# Mutating a nanobody against a SnoaL-like protein

The target was a SnoaL-like domain-containing protein from Actinomycetes, possibly a single domain of it.

Target sequence: MTDSALLASLLERVQLLEDKAAIHEVLTAYGPAVDAGDAEAVGELWAEDAVYDVDIRLMEGRDAIMKMVRTRPHQDYIEEGCGHLLDPVHIRVDGDTAVATCHSLLLRRNADSDSFRVWRVSANRFELARIDGSWKIVRRTSRLLDGSTAARDLLASARR

The binder was a 124-residue nanobody.

Starting sequence: QVQLVESGGGLVQAGGSLRLSCAASRRTSLFGGMAWFRQAPGKEREFVAKISWSDGDTTYGDSVKGRFTISRDKGKNTVYLQMDSLKPEDTAVYYCAALAWENDGNDEEYFDYWGQGTQVTVSS

Folding the sequences together gives this model.
């Protein structure tokens, strides 16, 4: 392998590692940002025309996602106590696009006690793209893990 | 995409009972909760009953508490309103509504999906 070919190979490998790290940063920032009620921080994670598809609800565009953070019922969840958690993500990068899958948990504090309940356990598939040098979420699909095949198929989709 | 269809309305004598059904086009576990509202002629739409999915809590309007019961059918896409001890004042169009997200409010503005309504008429 020539020195020029070796350098090109090393740059490719470094780029892949940096891309996975950057994507991991984007995805793990969501829970803290949304639970802090920081609509601007949430908005920075998404492409301008991104789609967030959650079972029966579809949010089209960054602005719709940011509005969800600013308004009810999300503001009520924050005041009552909640946690939006992702488990470790599985990431596949293909040049300037990527797919990631994970579980998400939505925890809510019980109004009449000091306990928390696990309200939702969901499958998540993220589609990401490099836009102006930064990784952004272009589409997030979330499906409740209630025994239906839709959620399980979503988790399996990272391998494709 | 989400459709709600009410059924079970009709004419009944005062003191009688009716059971309303609301069939959802999606599994009811996907909603934050479901509710019944009603609107009598010339009146504002009023809250009747709500069931929340996360904890199973039920809430009732003051005028129906003790007489009406909201429930869901286990493993089905259906919510029910059992109406007992009916009065002429219960005459109204009854609407099924659903929340995309759970919340504690009973105001109609929180409900994202609505059925077309079913008429209940209680004769004296």
């Amino acid at each position: 392998m020539t020195d020029s070919a070796l350098l090109a190979s090393l740059l490719e490998r470094v780029q892949l590692l940096e891309d996975k790290a950057a994507i991991h940063e984007v995805l793990t920032a969501y829970g803290p940002a949304v639970d802090a009620g920081d609509a601007e921080a949430v908005g920075e994670l998404w492409a301008e025309d991104a789609v967030y598809d959650v079972d029966i609800r579809l949010m089209e565009g960054r602005d719709a996602i940011m509005k969800m953070v600013r308004t009810r019922p999300h503001q009520d969840y924050i005041e009552e106590g909640c946690g939006h958690l992702l488990d470790p993500v599985h990431i596949r990068v293909d040049g300037d696009t990527a797919v990631a899958t994970c579980h998400s948990l939505l925890l809510r504090r019980n109004a009449d006690s000091d306990s928390f309940r696990v309200w939702r356990v969901s499958a998540n598939r993220f589609e990401l793209a490099r836009i102006d040098g930064s990784w952004k979420i272009v589409r997030r699909t979330s499906r409740l893990l209630d025994g239906s095949t839709a959620a399980r198929d979503l988790l399996a989709s990272a391998r494709r | 995409q989400v459709q709600l269809v009410e059924s079970g309305g009709g004419l009944v004598q005062a003191g009688g009972s009716l059971r309303l059904s609301c069939a959802a086009s999606r599994r009811t576990s996907l909603f934050g909760g479901m509710a019944w509202f009603r609107q009598a002629p010339g009146k504002e739409r009023e809250f009747v009953a709500k069931i929340s999915w996360s904890d199973g809590d039920t809430t009732y309007g003051d005028s129906v508490k003790g007489r009406f019961t909201i429930s869901r059918d286990k493993g089905k896409n259906t919510v029910y309103l059992q109406m007992d001890s009916l009065k002429p004042e219960d005459t109204a169009v009854y609407y099924c509504a659903a929340l995309a997200w759970e919340n504690d409010g009973n105001d109609e503005e929180y409900f994202d999906y609505w059925g077309q309504g079913t008429q209940v008429t209680v004769s004296s």

Numbering runs sequentially along each chain and follows no antibody scheme. The target's site took in a loop carrying Asp55 and Ile56, a helical stretch with Pro73 and Tyr77, strand residues including Arg108, Arg117 and Trp119, and another loop carrying Asp146.

All structures and binding effects described here were computed, and none was measured. Each step mutated the best design so far, called the reference, and was compared with it.

## 1. F31I

With F31I included, the binder was predicted to underperform the reference by a wide margin. Phe31, in CDR1, had rested against the target's Ile56, and the variant could not be placed reliably. Isoleucine is also hydrophobic, so the size or flat face of the ring may have mattered.

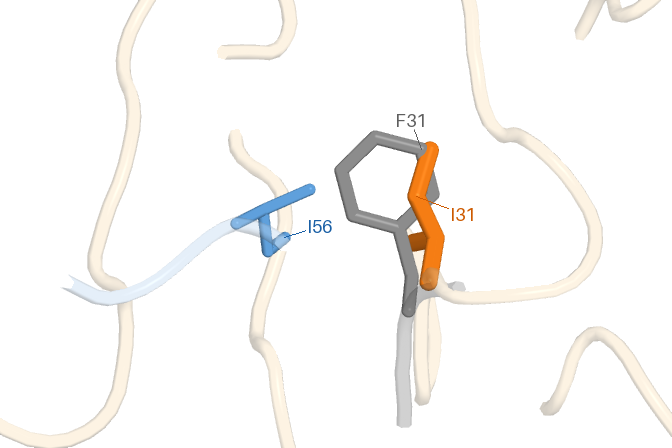
F31I beside the target's Ile56, with the old side chain gray, the new one orange and target residues blue. These views use one predicted model apiece and draw its polar contacts as dashes; the discussion ignores those that don't recur across predictions.

## 2. Y113W

For Y113W, predicted affinity was similar to that of the reference. Tyr113, in CDR3, had packed against the target's Ile56 and hydrogen-bonded to its backbone. Tryptophan kept only the packing, suggesting that the hydrogen bond was dispensable. Tyrosine stayed.

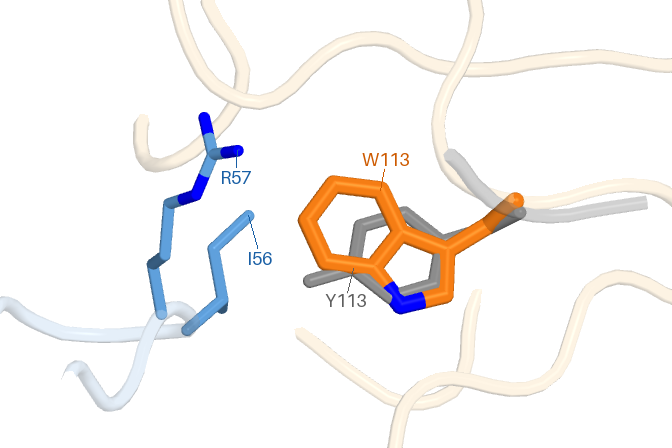
Y113W with the target's Ile56 and Arg57.

## 3. S54Y, A100T, W101Y and Y113V

Together, S54Y, A100T, W101Y and Y113V seemed unfavorable to predicted binding. In CDR2, Ser54 had touched the target's Arg117 and Trp119. In CDR3, Ala100 had met the target's Arg57, Trp101 its Val54, Arg57 and Pro73, and Tyr113 its Ile56. No dependable pose emerged. Shrinking two aromatics may have cost packing, but no single mutation could be blamed.

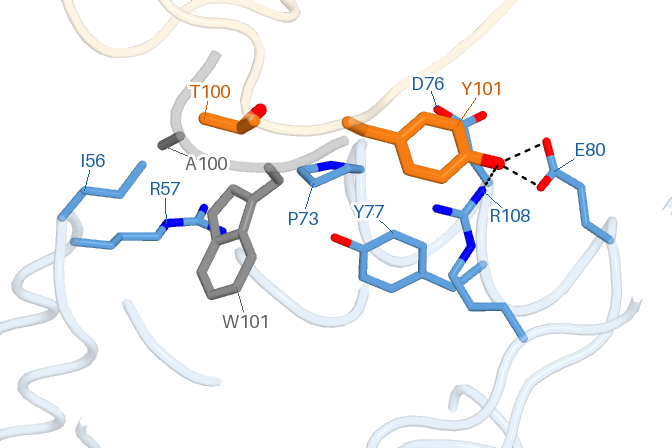
W101Y and A100T near the target's Ile56, Arg57, Pro73 and Tyr77.

## 4. R27A, S29G, F31L and E102Y

The variant with R27A, S29G, F31L and E102Y behaved in the model as a severely compromised binder. CDR1 had held the target's Asp146 through a salt bridge from Arg27 and a hydrogen bond from Ser29, while Phe31 covered the target's Ile56. Glu102, in CDR3, had paired with the target's Arg108. Removing the polar groups and the ring together left the pose uncertain and the causes inseparable.

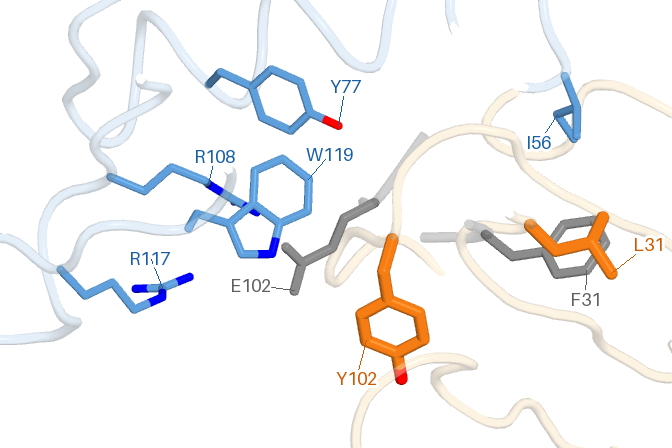
E102Y and F31L with the target's Ile56, Tyr77, Arg108 and Trp119.

## 5. N103F

Per the model, N103F probably boosted affinity. Asn103, in CDR3, had touched the target's Pro73; phenylalanine kept that contact and also reached the target's Arg72. A ring can lie along both a proline and an arginine side chain, which plausibly explained the gain. This variant became the reference.

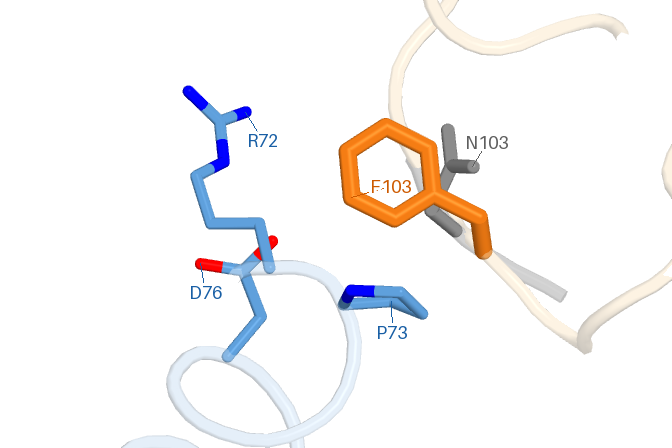
N103F with the target's Arg72, Pro73 and Asp76.

## 6. R27Y, S54A, A100W and E102V

The call for R27Y, S54A, A100W and E102V was that predicted binding fell steeply. The mutations removed the groups linking the binder's Arg27 to the target's Asp146, Ser54 to the target's Arg117, and Glu102 to the target's Arg108 and Arg117. They also added bulk where Ala100 had only grazed the target's Ile56 and Arg57. Without a trustworthy pose, lost polar contacts could not be distinguished from crowding.

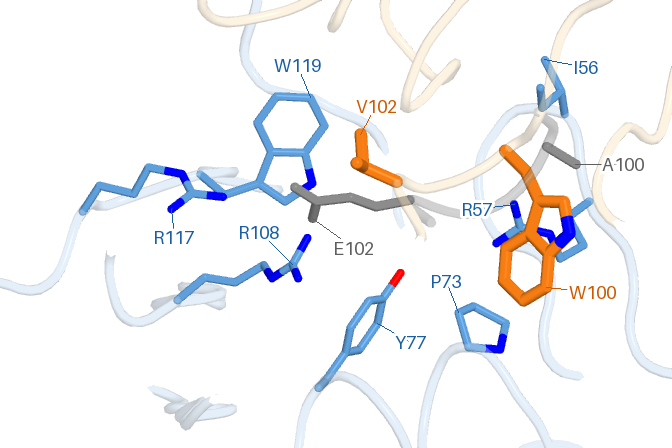
E102V and A100W laid onto the earlier design's pose, near the target's Ile56, Arg57, Arg108 and Trp119.

## 7. R27F

As long as it carried R27F, the binder was expected to fall far short of the reference. The salt bridge from the binder's Arg27 to the target's Asp146 was impossible with phenylalanine, and the complex was no longer well defined. This isolated change suggested that the positive charge mattered, and it may have contributed to the losses in steps 4 and 6.

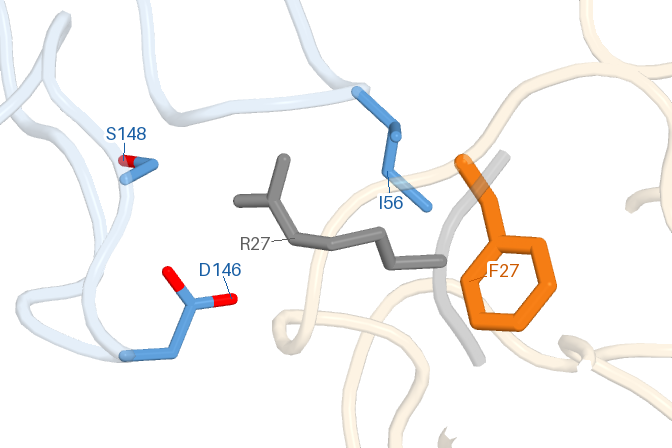
R27F laid onto the earlier design's pose, with the target's Ile56, Asp146 and Ser148.

## 8. S29L

Predicted affinity for S29L was much lower than for the reference. The binder's Ser29 had hydrogen-bonded to the target's Asp146 and, through a backbone bond, to its Arg120. The variant found no convincing pose. Leucine likely put too much nonpolar bulk beside a carboxylate that had been served by a small hydroxyl.

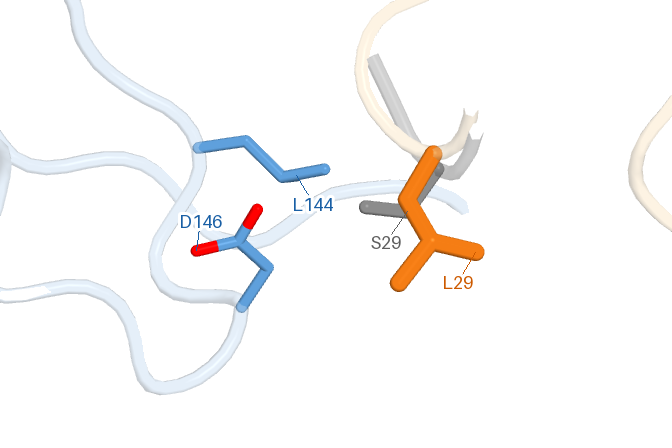
S29L with the target's Leu144 and Asp146.

## 9. L30V

L30V appeared favorable to predicted binding. Leu30, in CDR1, had packed against the target's Asp55, Ile56 and Leu144. Valine gave up Leu144 in this model but added a backbone hydrogen bond to the target's Arg57, while the binder's Arg27 gained packing on the target's Asp146 and a hydrogen bond to its backbone. The shorter side chain may have let CDR1 settle closer. Val30 was carried forward.

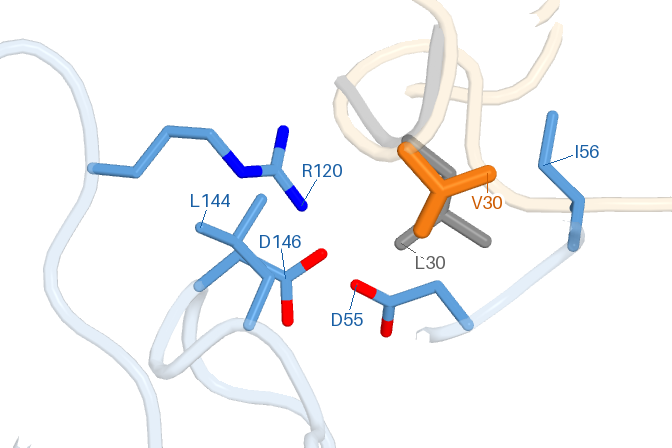
L30V among the target's Asp55, Ile56, Leu144 and Asp146.

## 10. R26W, M34V and E102G

Combining R26W, M34V and E102G gave a binder modelled as much weaker than the reference. In CDR1, Arg26 had leaned on the target's Ile56, and Met34 had made no steady contact. The binder's Glu102 had a salt bridge to the target's Arg108, packing on its Trp119 and a backbone hydrogen bond to its Tyr77. Glycine removed that side chain, but with no reliable pose the contacts could not settle the cause.

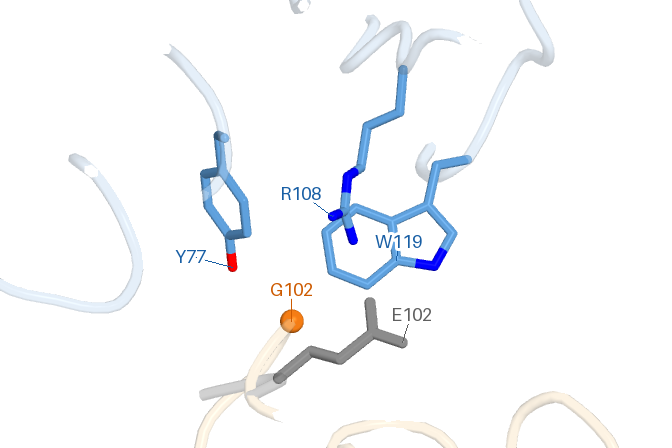
E102G with the target's Tyr77, Arg108 and Trp119.

## 11. R26W, W53M, S54F and Y113F

According to the model, R26W, W53M, S54F and Y113F together probably raised affinity. The binder's Trp26 extended its packing from the target's Ile56 to Asp55, and Phe113 stayed on Ile56. In CDR2, Met53 made a backbone hydrogen bond to the target's Trp119, which Trp53 had only brushed. Phe54 traded serine's side-chain hydrogen bond to the target's Arg117 for packing across Arg108, Arg117 and Trp119. The binder's Val30 also gained a backbone bond to the target's Arg120.

Broader packing and better backbone pairing may both have helped, though no mutation could be credited alone. All four entered the reference.

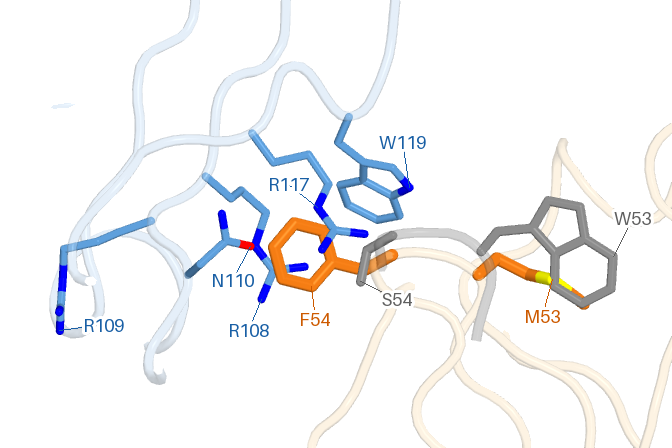
S54F and W53M with the target's Arg108, Arg117 and Trp119.

## 12. S29F, F54V and E102D

For S29F, F54V and E102D, the computed verdict was that binding was sharply down. The binder lost the Ser29 hydroxyl facing the target's Asp146 and the Phe54 ring over the target's Trp119, and the acid facing the target's Arg108 was shortened. No clear pose resulted. Bulk at binder position 29 was a reasonable suspect after step 8, but was not isolated here.

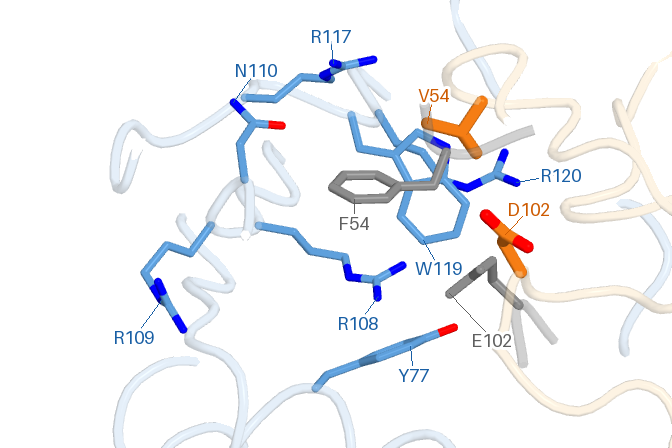
E102D and F54V laid onto the earlier design's pose, near the target's Tyr77, Arg108, Arg117 and Trp119.

## 13. R27Q, D55F and Y110G

With R27Q, D55F and Y110G present, the binder was predicted to trail the reference badly. Its Arg27 had formed a salt bridge with the target's Asp146, its own Asp55 in CDR2 had skimmed the target's Arg117, and Tyr110 in CDR3 had hydrogen-bonded to the target's Arg72. The variant could not be positioned with confidence. Glutamine is polar but uncharged, so the result fitted a need for the salt bridge without proving it.

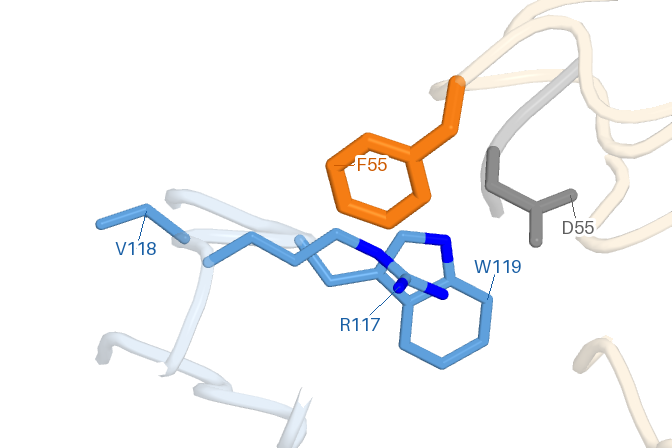
The binder's D55F with the target's Arg117, Val118 and Trp119.

## 14. W26I, V30Q and E102D

With W26I, V30Q and E102D, predicted affinity stayed close to the reference. The binder's Ile26 kept the target's Ile56 but lost its Asp55. Gln30 left Ile56 and the backbone bond to the target's Arg120, and hydrogen-bonded to the target's Asp146, while the binder's Ser29 lost that bond. Asp102 preserved the salt bridge to the target's Arg108 but no longer touched its Trp119. Gains and losses may have cancelled, and E102D was evidently tolerated in this setting. The reference was retained.

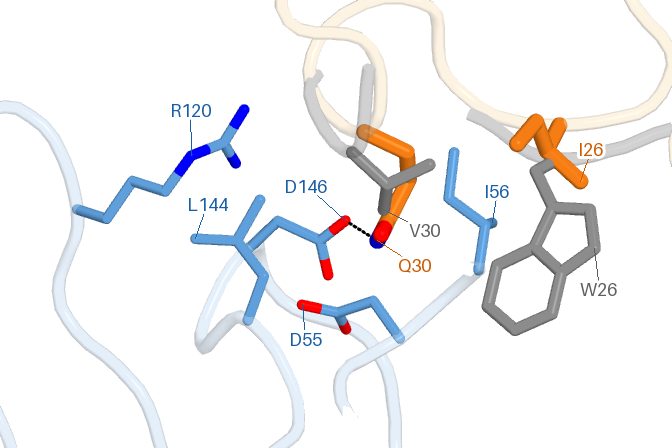
V30Q and W26I with the target's Asp55, Ile56, Leu144 and Asp146.

## 15. Y110W

Y110W seemed inconsequential for predicted binding. The hydrogen bond from the binder's Tyr110 to the target's Arg72 gave way to a glancing touch from tryptophan, suggesting that it had contributed little. The mutation was not kept.

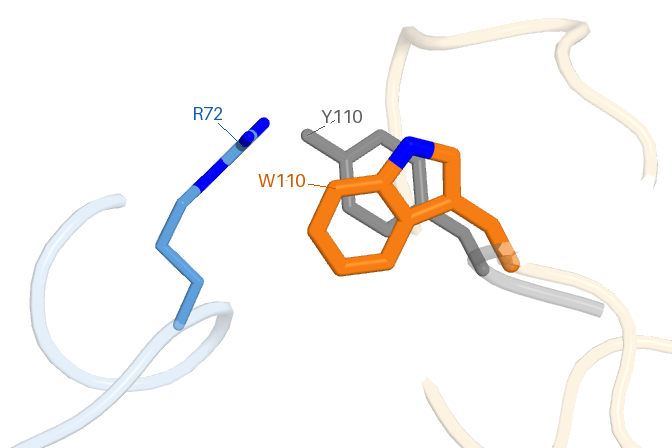
Y110W with the target's Arg72.

## 16. F54K

The F54K variant was modelled as a compromised binder. Lysine still touched the target's Trp119 but lost phenylalanine's contacts with the target's Arg108 and Arg117. Backbone hydrogen bonds from the binder's Ser29, Val30 and Phe31 to the target's Arg120 also disappeared. A positive charge beside these arginines was probably repelled, with effects reaching CDR1.

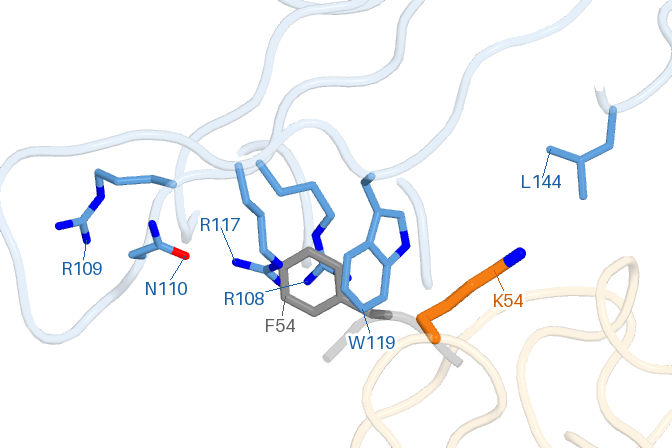
F54K with the target's Arg108, Arg117 and Trp119.

## 17. F113I

Per the model, F113I probably lowered affinity. The binder's Phe113 had packed against the target's Ile56, which isoleucine scarcely reached. Backbone bonds from the binder's Phe31 to the target's Arg120 and from Met53 to the target's Trp119 were lost too. Since tyrosine, tryptophan and phenylalanine had all made the Ile56 contact, the reach of an aromatic ring seemed to matter.

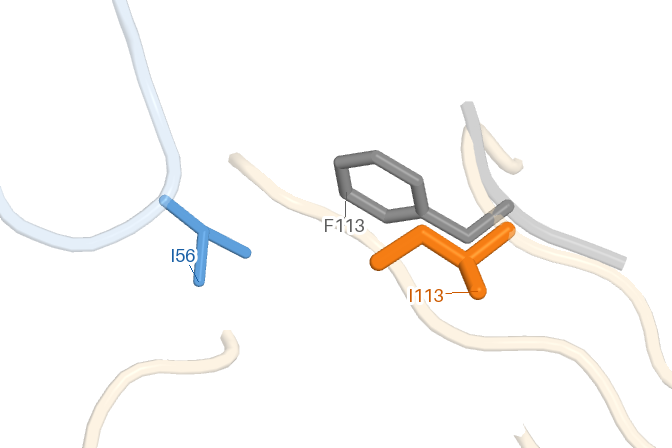
F113I with the target's Ile56.

## 18. M34V, F54S and E102G

The call for M34V, F54S and E102G was that predicted binding went up. The binder's Val34, like methionine, made no steady contact. Ser54 restored the side-chain hydrogen bond to the target's Arg117, and the binder's Asp55 now packed against that arginine. Gly102 kept the backbone bond to the target's Tyr77, while the binder's Asp104 took over the salt bridge to the target's Arg108. The binder's Ser29 and Phe31 lost backbone bonds to the target's Arg120.

Glycine may have let CDR3 rearrange, although no mutation was isolated. All three were kept.

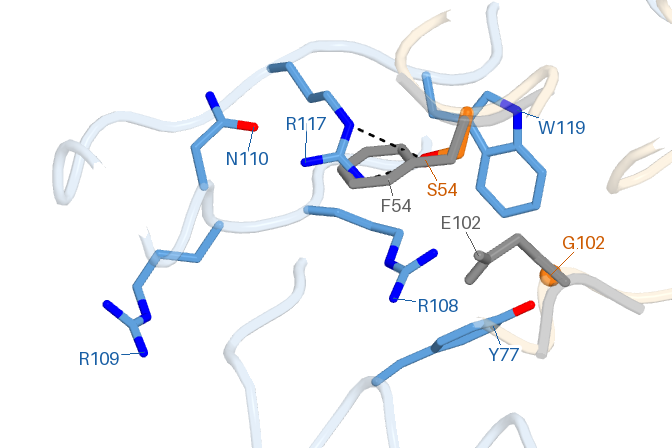
F54S and E102G with the target's Tyr77, Arg108, Arg117 and Trp119.

## The final design

Step 18 gave the best design, predicted to bind far better than the start, with a confidently modelled interface.

Final sequence: QVQLVESGGGLVQAGGSLRLSCAASWRTSVFGGVAWFRQAPGKEREFVAKISMSDGDTTYGDSVKGRFTISRDKGKNTVYLQMDSLKPEDTAVYYCAALAWGFDGNDEEYFDFWGQGTQVTVSS

It carried R26W, L30V, M34V, W53M, E102G, N103F and Y113F, with position 54 back at serine. It thus included all three mutations from the step 10 variant, which had fared so poorly. Their effect apparently depended on the rest of the binder, for reasons the contacts did not reveal.

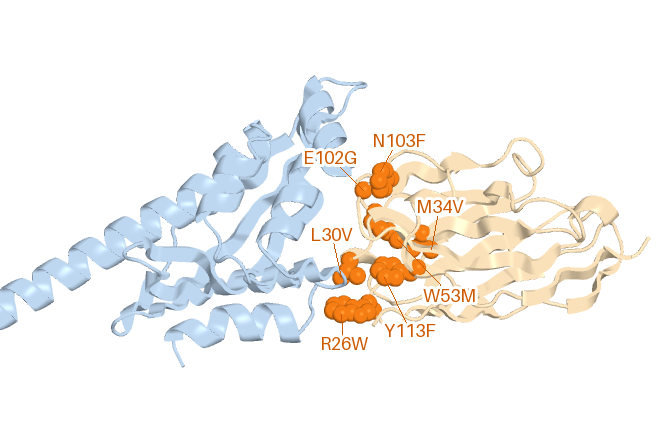
The final complex, with the target pale blue, the binder pale orange and side chains that differ from the start as orange spheres.

## What this target wants from a binder

The predictions favored a hydrophobic cluster around the target's Ile56, formed by the binder's Val2, Trp26, Val30, Phe31 and Phe113. Aromatic rings suited positions 31 and 113, where isoleucine did worse, and valine was preferred to leucine at 30. For the target's Asp146, they favored arginine at binder position 27 and a small polar serine at 29. Bulky nonpolar replacements at either are best avoided.

In CDR3, the predictions favored phenylalanine at 103 against the target's Arg72 and Pro73. The binder's Trp101 also packed broadly, though it was never changed alone. Position 102 could be acidic or, in the final context, glycine, and every design with a clear pose kept an acid paired with the target's Arg108.

Along the target's Arg117 and Trp119, the models favored backbone pairing from CDR2, with serine or phenylalanine at binder position 54. They argued against putting lysine into that already positive patch.